The target is a sulfurtransferase from placental mammals. Its site centres on a short cysteine-bearing loop that leads into a helix, surrounded by aromatic and charged side chains.

Target sequence: MVPLRLLLWSARWAILGSADSALWGVKSIKGSCHNFCTAVSEDVTYEELKNRLNSKSIMLIDVREKWEILEYGKIPGSVNIPLAEVSEALQMNPKAFHEKYNEAKPSRSDRLVFSCVAGVRSKKALDTAISLGFSSAQHYAGGWKEWATYECSEKKEIN

The starting design is a helical minibinder of 86 residues: DNEDEELAEEMVEALKNPFLYDLLYGLFGDRIREVRKEVEGKSKEEQKRILKEVLKDEKVRKFMRMVLNGEMTFEELMRIAERLLQ

Co-folded model of the target and the binder:
Amino acid sequence: MVPLRLLLWSARWAILGSADSALWGVKSIKGSCHNFCTAVSEDVTYEELKNRLNSKSIMLIDVREKWEILEYGKIPGSVNIPLAEVSEALQMNPKAFHEKYNEAKPSRSDRLVFSCVAGVRSKKALDTAISLGFSSAQHYAGGWKEWATYECSEKKEIN
Amino acid sequence: DNEDEELAEEMVEALKNPFLYDLLYGLFGDRIREVRKEVEGKSKEEQKRILKEVLKDEKVRKFMRMVLNGEMTFEELMRIAERLLQ
Repeated sequence: MVPLRLLLWSARWAILGSADSALWGVKSIKGSCHNFCTAVSEDVTYEELKNRLNSKSIMLIDVREKWEILEYGKIPGSVNIPLAEVSEALQMNPKAFHEKYNEAKPSRSDRLVFSCVAGVRSKKALDTAISLGFSSAQHYAGGWKEWATYECSEKKEIN
Repeated sequence: DNEDEELAEEMVEALKNPFLYDLLYGLFGDRIREVRKEVEGKSKEEQKRILKEVLKDEKVRKFMRMVLNGEMTFEELMRIAERLLQ
């Protein structure tokens, strides 16, 4: 069929992933995708996150800075609310939220999932959301790093 | 001295690395976000001068020393980061 073009597209993704690893100063990322740090009940696994995004049962909030989204890409379907803006964003009126983020403001009963690069900033955002009454909030501890790694691996398996 | 110069130079690059920036910002707080914003667009020499002040914090300095060594895996960096946040 067109397996060569799909292989080249997959190779391009793998090259971008390798370049990202070099930029991060870490030689190998494969071990980190395998890490046991996802055992916390308030934490969402890659598979769970992917399923809930496909079913549109969550609002995924990416708390990275705008420059990180522009530079490295985003998880499809995510809303970017930088960590420094999270507290204000969750407390602003719905009209202001929609004007600033182009999304409907979530209610306190909504399932929010926070993500960043490696889970450090998203944990802080989760704690903020819980303190404001968003009791169903979780975070994706693996973050953009884990998402990008698994997406690359899945494409390699298919292709 | 020589270590100060090396650590500052490494930190200039670390603030541009999304993985290291996430660790630094998460571990050491809004000061990291503010200093990254402060150094943006400045010469490398001015950035190093500013970052040497941040490196006076022994916890930040220790973390950057481990980054400079280059022997740490992601898991090792996270374990050390968690201990530093204690």

All structures and effects on binding here come from a structure prediction model, so they are plausible estimates rather than measurements.

At the start, the binder's second helix lies against the target's Cys116–Gly119 loop and the neighbouring Val120, Arg121 and Lys124. Its third helix reaches the target's Glu65, Trp67 and Ala84. Each candidate makes substitutions in the binder that is the current lead, initially this design.

What happens with aspartate in place of Tyr21 and arginine in place of Glu75? The candidate is a poorer predicted binder, with no reliable pose. Tyr21, in the second helix, rests against the target's Trp67 and Arg121, while Glu75 has no steady partner, so losing the aromatic ring is the likelier cause.

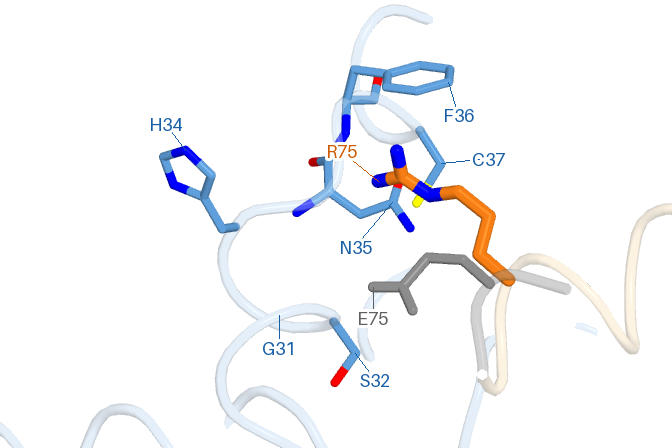
Arginine in place of Glu75 is shown near target His34, Asn35 and Phe36, with the old side chain gray, the new one orange and target residues blue. Each close-up shows one of several predicted models, with close polar atoms joined by dashes; some don't hold up in repeat predictions, and the text doesn't count them.

How about glutamine in place of Tyr25 and valine in place of Arg36? The modelled interaction gets weaker, and the binder's placement becomes uncertain. Tyr25 meets the target's Leu83 and Arg121, and Arg36, in the third helix, lies against target Trp67. Smaller side chains may leave those surfaces uncovered.

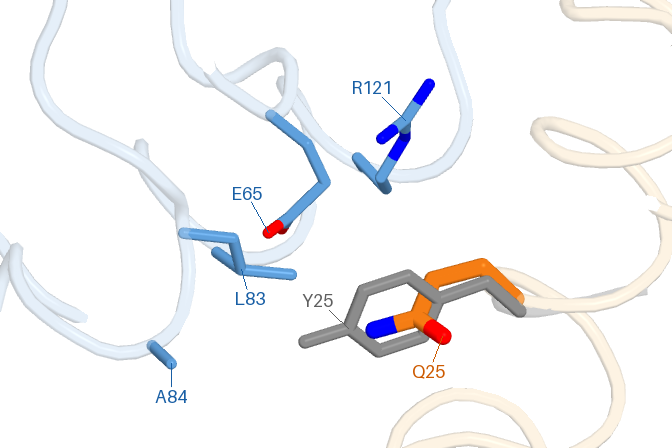
Glutamine in place of Tyr25 is shown with target Glu65, Leu83, Ala84 and Arg121.

What does leucine do in place of both Pro18 and Gly26? The modelled interface deteriorates, leaving no dependable pose. Pro18 nestles against the target's Tyr72 and Val117, and the Gly26 backbone hydrogen-bonds to target Lys124. Either end of this helix may lack room for leucine.

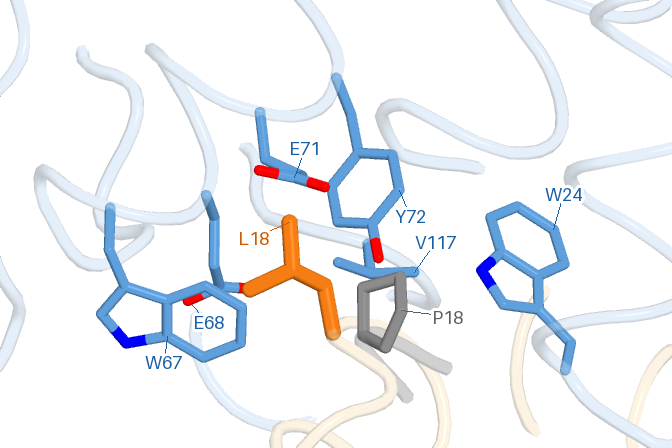
Leucine in place of Pro18 appears with target Trp67, Tyr72 and Val117.

What follows from glutamate in place of Asp30 and glutamine in place of Leu68? Predicted binding is about the same, although the pose shifts. Neither original residue holds the target steadily. The new Glu30 only grazes target Ala84 and Gln68 finds no partner, so little is added.

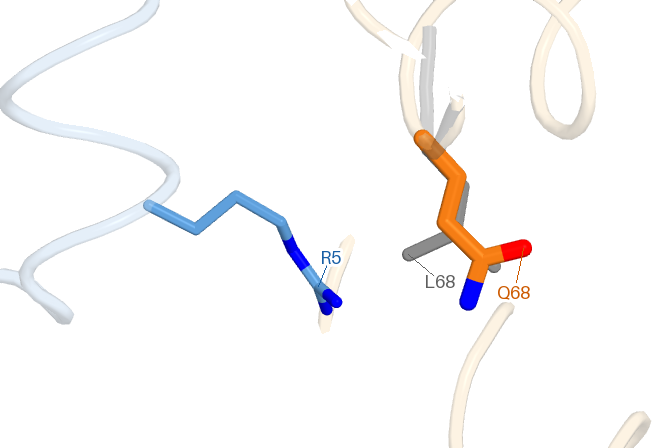
Glutamine in place of Leu68 appears with target Arg5.

And aspartate in place of Gly26, with lysine in place of Arg36? This pair is predicted to destabilize the complex. No trustworthy pose emerges, but disturbing either the backbone hydrogen bond to target Lys124 or the contact with target Trp67 could be responsible.

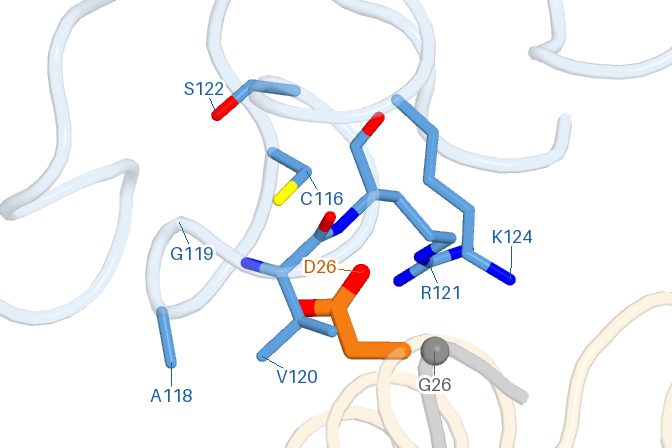
Aspartate in place of Gly26 is drawn with target Val120, Arg121 and Lys124.

How does the binder fare with tryptophan in place of Pro18 and threonine in place of Glu75? It is a poorer predicted binder and cannot be placed reliably. Proline is compact and suits the start of a helix, which may matter more beside the target's Tyr72 and Val117 than extra hydrophobic surface.

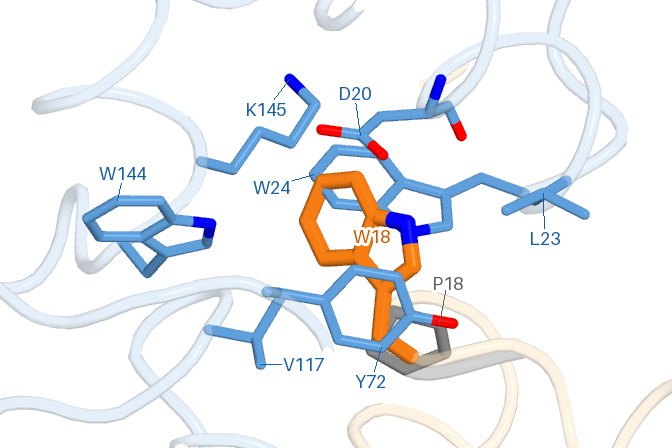
Tryptophan in place of Pro18 is drawn with target Trp24, Tyr72, Val117 and Trp144.

What about glutamate in place of Pro18 and tyrosine in place of Gly29? The modelled interaction weakens, with no clear pose. Gly29 sits in a loop without steady target contact. Three chemically different replacements of Pro18 have now fared worse, suggesting that its fit matters, though none comes alone.

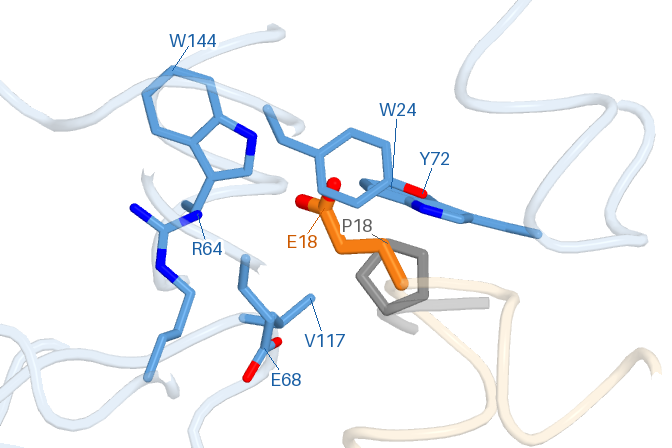
Glutamate in place of Pro18 is shown with target Glu68, Tyr72 and Val117.

What comes of glutamine in place of both Asn17 and Leu23? The modelled interface deteriorates, and the pose is unresolved. The loop residue Asn17 has no steady partner, but Leu23 covers the target's Val120, where a polar amide is probably a poor match.

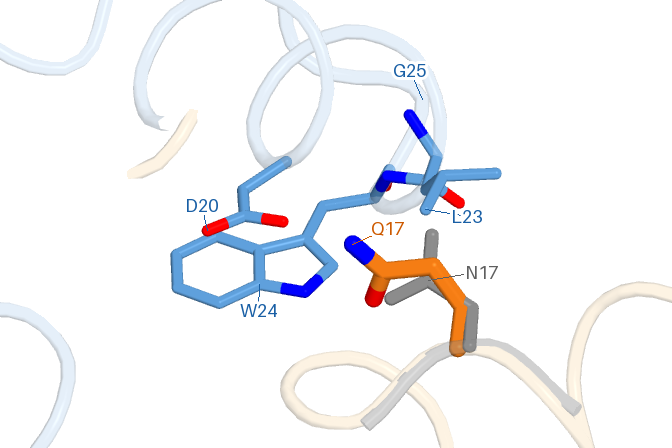
Glutamine in place of Asn17 is shown with target Asp20, Leu23 and Trp24.

How does valine in place of Leu23 compare, alongside glutamine in place of Glu75? Predicted binding hardly changes, and the starting design remains the current lead. Val23 still meets target Val120, consistent with a hydrophobic side chain sufficing here. In the shifted pose, Tyr21 gains contact with target Glu68 while Arg33 leaves target Ala84.

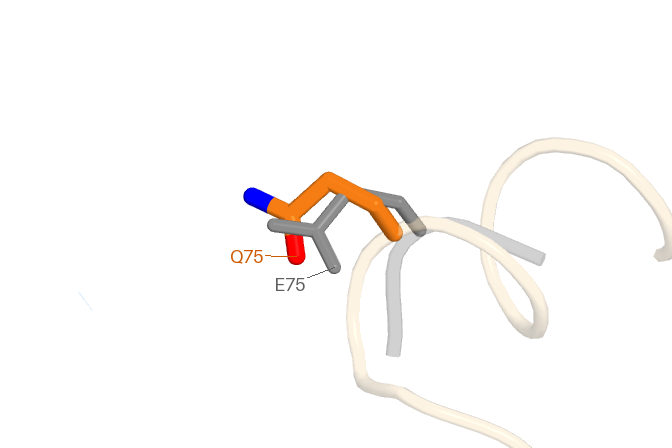
Glutamine in place of Glu75 is shown with no target residue close enough to draw.

What happens with glutamate in place of both Phe19 and Asp22? This candidate is a better predicted binder and becomes the current lead. Phe19 lies against the target's Trp24, Ala118 and Lys145, whereas Glu19 meets target Trp13 and forms a salt bridge with that lysine. The pose shifts, bringing Tyr21 onto target Glu65 and taking Tyr25 off target Leu83.

Asp22 already pairs with the target's Arg121 and hydrogen-bonds to its Ala118 backbone. Glu22 keeps both interactions and extends the backbone bonding from target Val117 through Val120. Backbone amides at the start of a helix often cradle an anion, and glutamate's extra carbon plausibly lets it reach further in. Either substitution could account for the gain.

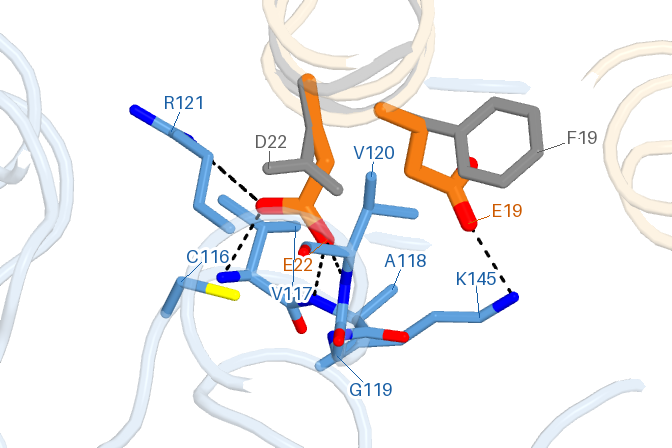
Glutamates in place of Phe19 and Asp22 appear with target Cys116 through Arg121 and Lys145.

What do phenylalanine in place of Leu68 and leucine in place of Met72 bring? The modelled interaction stays about as strong. In the current lead, the Leu68 backbone hydrogen-bonds to target Arg5, and Met72 brushes target Trp9 and Arg12. These contacts disappear, so they seem dispensable.

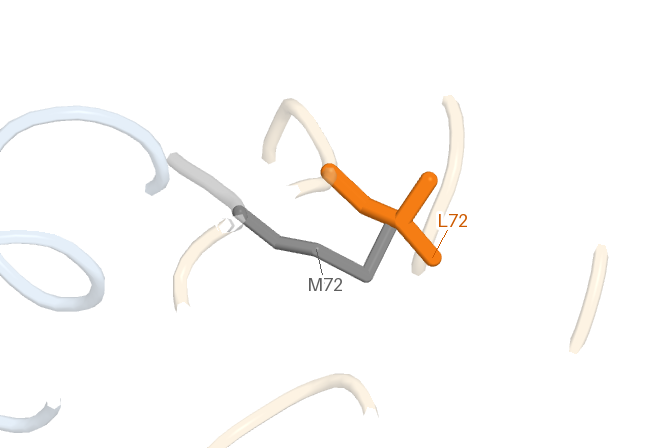
Leucine in place of Met72 appears without any nearby target residue.

How about tyrosine in place of Glu22 and glycine in place of Glu75? The modelled interface deteriorates sharply, and no reliable pose remains. Glu75 merely skims target Trp24. The likelier cause is Tyr22, whose bulky, neutral ring cannot mimic a carboxylate held between the target's loop and Arg121.

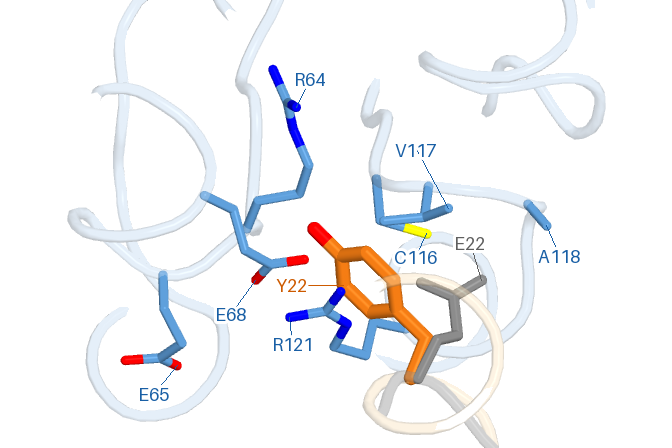
Tyrosine in place of Glu22 is drawn with target Cys116, Val117, Ala118 and Arg121.

What about serine in place of Glu22, with methionine in place of Tyr25? The result is a far poorer predicted binder, of uncertain placement. Serine can hydrogen-bond, but it is uncharged and probably too short to span the target's loop. Removing the Tyr25 ring from target Arg121 may add to the loss.

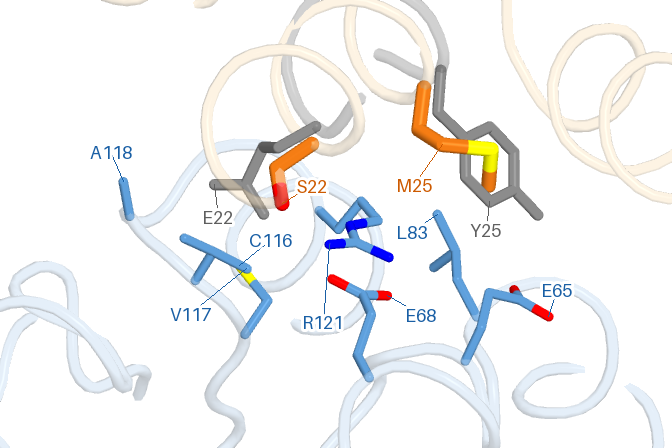
Serine in place of Glu22 and methionine in place of Tyr25 are drawn with target Leu83, Val117, Ala118 and Arg121.

And tyrosine in place of both Asn17 and Glu22? The pair is predicted to destabilize the complex greatly, leaving the pose in doubt. Asn17 has only a glancing contact with target Trp9. Every candidate that gives up Glu22 suffers heavily, whatever accompanies the change, which points to that carboxylate as an anchor.

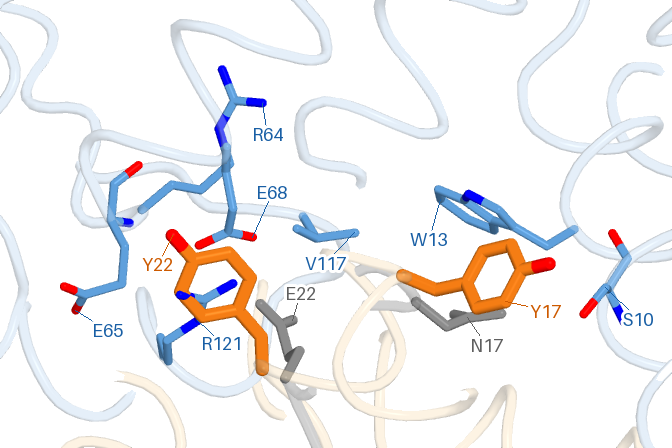
Tyrosines in place of Asn17 and Glu22 are shown with target Trp13, Val117 and Arg121.

What follows from leucine in place of Glu10 and threonine in place of Lys44? Predicted binding is essentially unchanged, and neither is kept. In the first helix, Leu10 settles against target Leu6, which Glu10 only grazes, while position 44 stays uninvolved. Tyr25 regains target Leu83, but Glu22 loses its hydrogen bond to target Val117, so the effects may cancel.

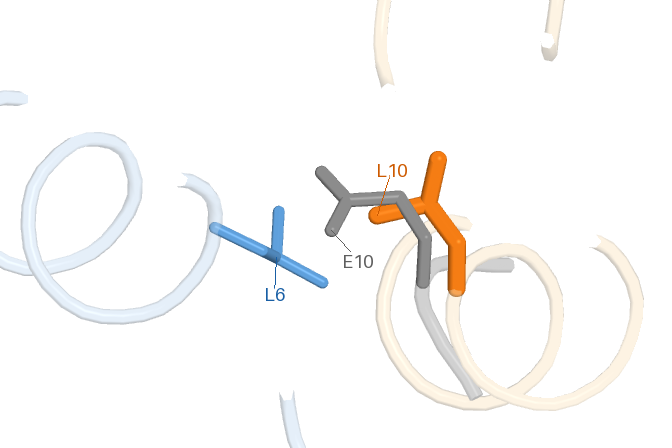
Leucine in place of Glu10 is shown with target Leu6.

How do lysine in place of Glu58 and proline in place of Met66 fare? The modelled interaction gets much stronger, making this candidate the current lead. Both positions lie in the fifth helix and have no steady target contact before or after, so their own contacts do not explain the result. Proline tends to bend or break helices and may rearrange the binder, though its effect is not isolated.

The pose does shift. Arg33 gains salt bridges to the target's Glu65 and Glu85, and Pro18 reaches target Trp67. Meanwhile Glu22 loses contact with target Cys116 and its hydrogen bond to target Val117, and Phe74 leaves target Ala118.

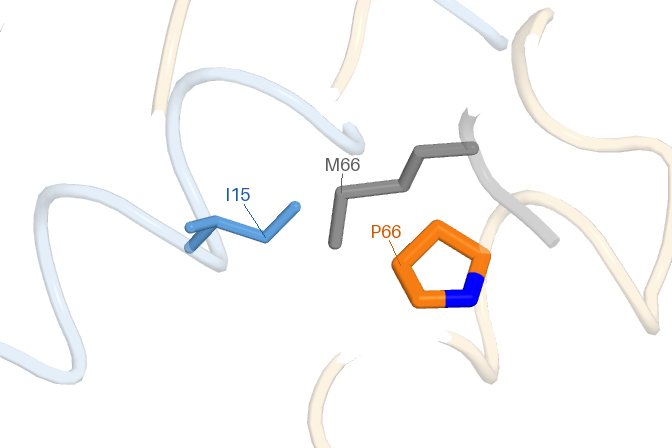
Proline in place of Met66 appears with target Ile15.

What does tryptophan do in place of both Glu19 and Met72? It gives a much poorer predicted binder, in a different pose. Trp19 touches the target's Trp9, Trp13, Val117 and Lys145, and Trp72 just reaches target Trp13. The salt bridge to target Lys145 is gone, however, and broader aromatic contact apparently does not compensate.

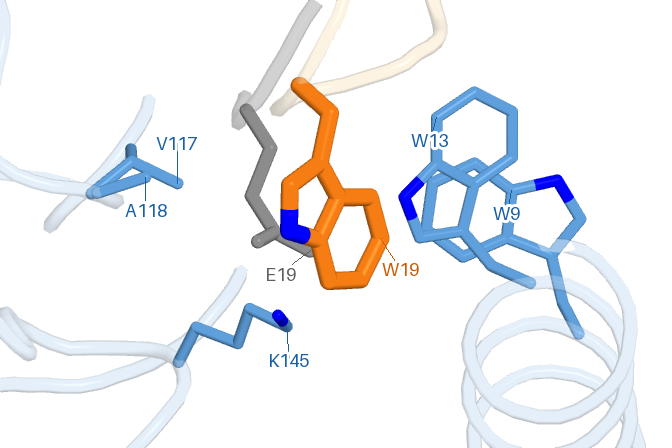
Tryptophan in place of Glu19 appears with target Trp9, Trp13, Val117 and Lys145.

The best design overall carries glutamate in place of both Phe19 and Asp22, lysine in place of Glu58 and proline in place of Met66. It is a far better predicted binder than the start, with a confidently modelled interface.

Its sequence is: DNEDEELAEEMVEALKNPELYELLYGLFGDRIREVRKEVEGKSKEEQKRILKEVLKDKKVRKFMRPVLNGEMTFEELMRIAERLLQ

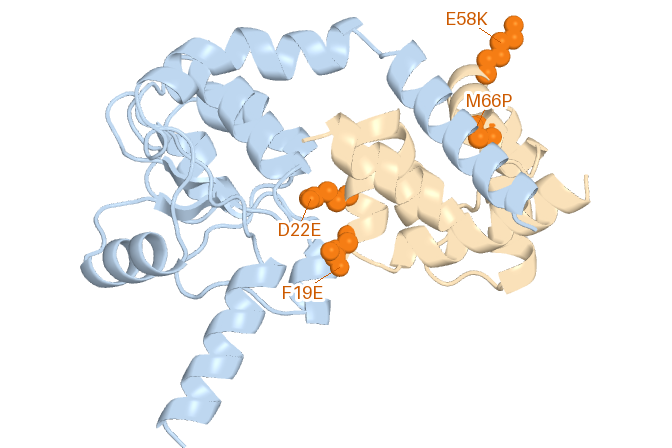
The whole final complex shows the target in pale blue and the binder in pale orange, with side chains that differ from the start as orange spheres.

For this target, the predictions favor above all a glutamate at binder position 22, hydrogen-bonded to the target's Ala118–Val120 backbone and paired with its Arg121. They also favor matching charges nearby: Glu19 for target Lys145, and Arg33 for target Glu65 and Glu85.

Around these, the favored binder keeps compact Pro18 against target Trp67, Tyr72 and Val117, aromatic Tyr21 and Tyr25 along target Arg121, Gly26 beside target Lys124, and long Arg36 on target Trp67. Lys58 and Pro66 appear to help indirectly and are best kept together. The changes to avoid, each seen only alongside another substitution, are a neutral residue at binder position 22, an aromatic at 19, a polar residue at 23, larger side chains at 18 or 26, and loss of either tyrosine ring or of Arg36.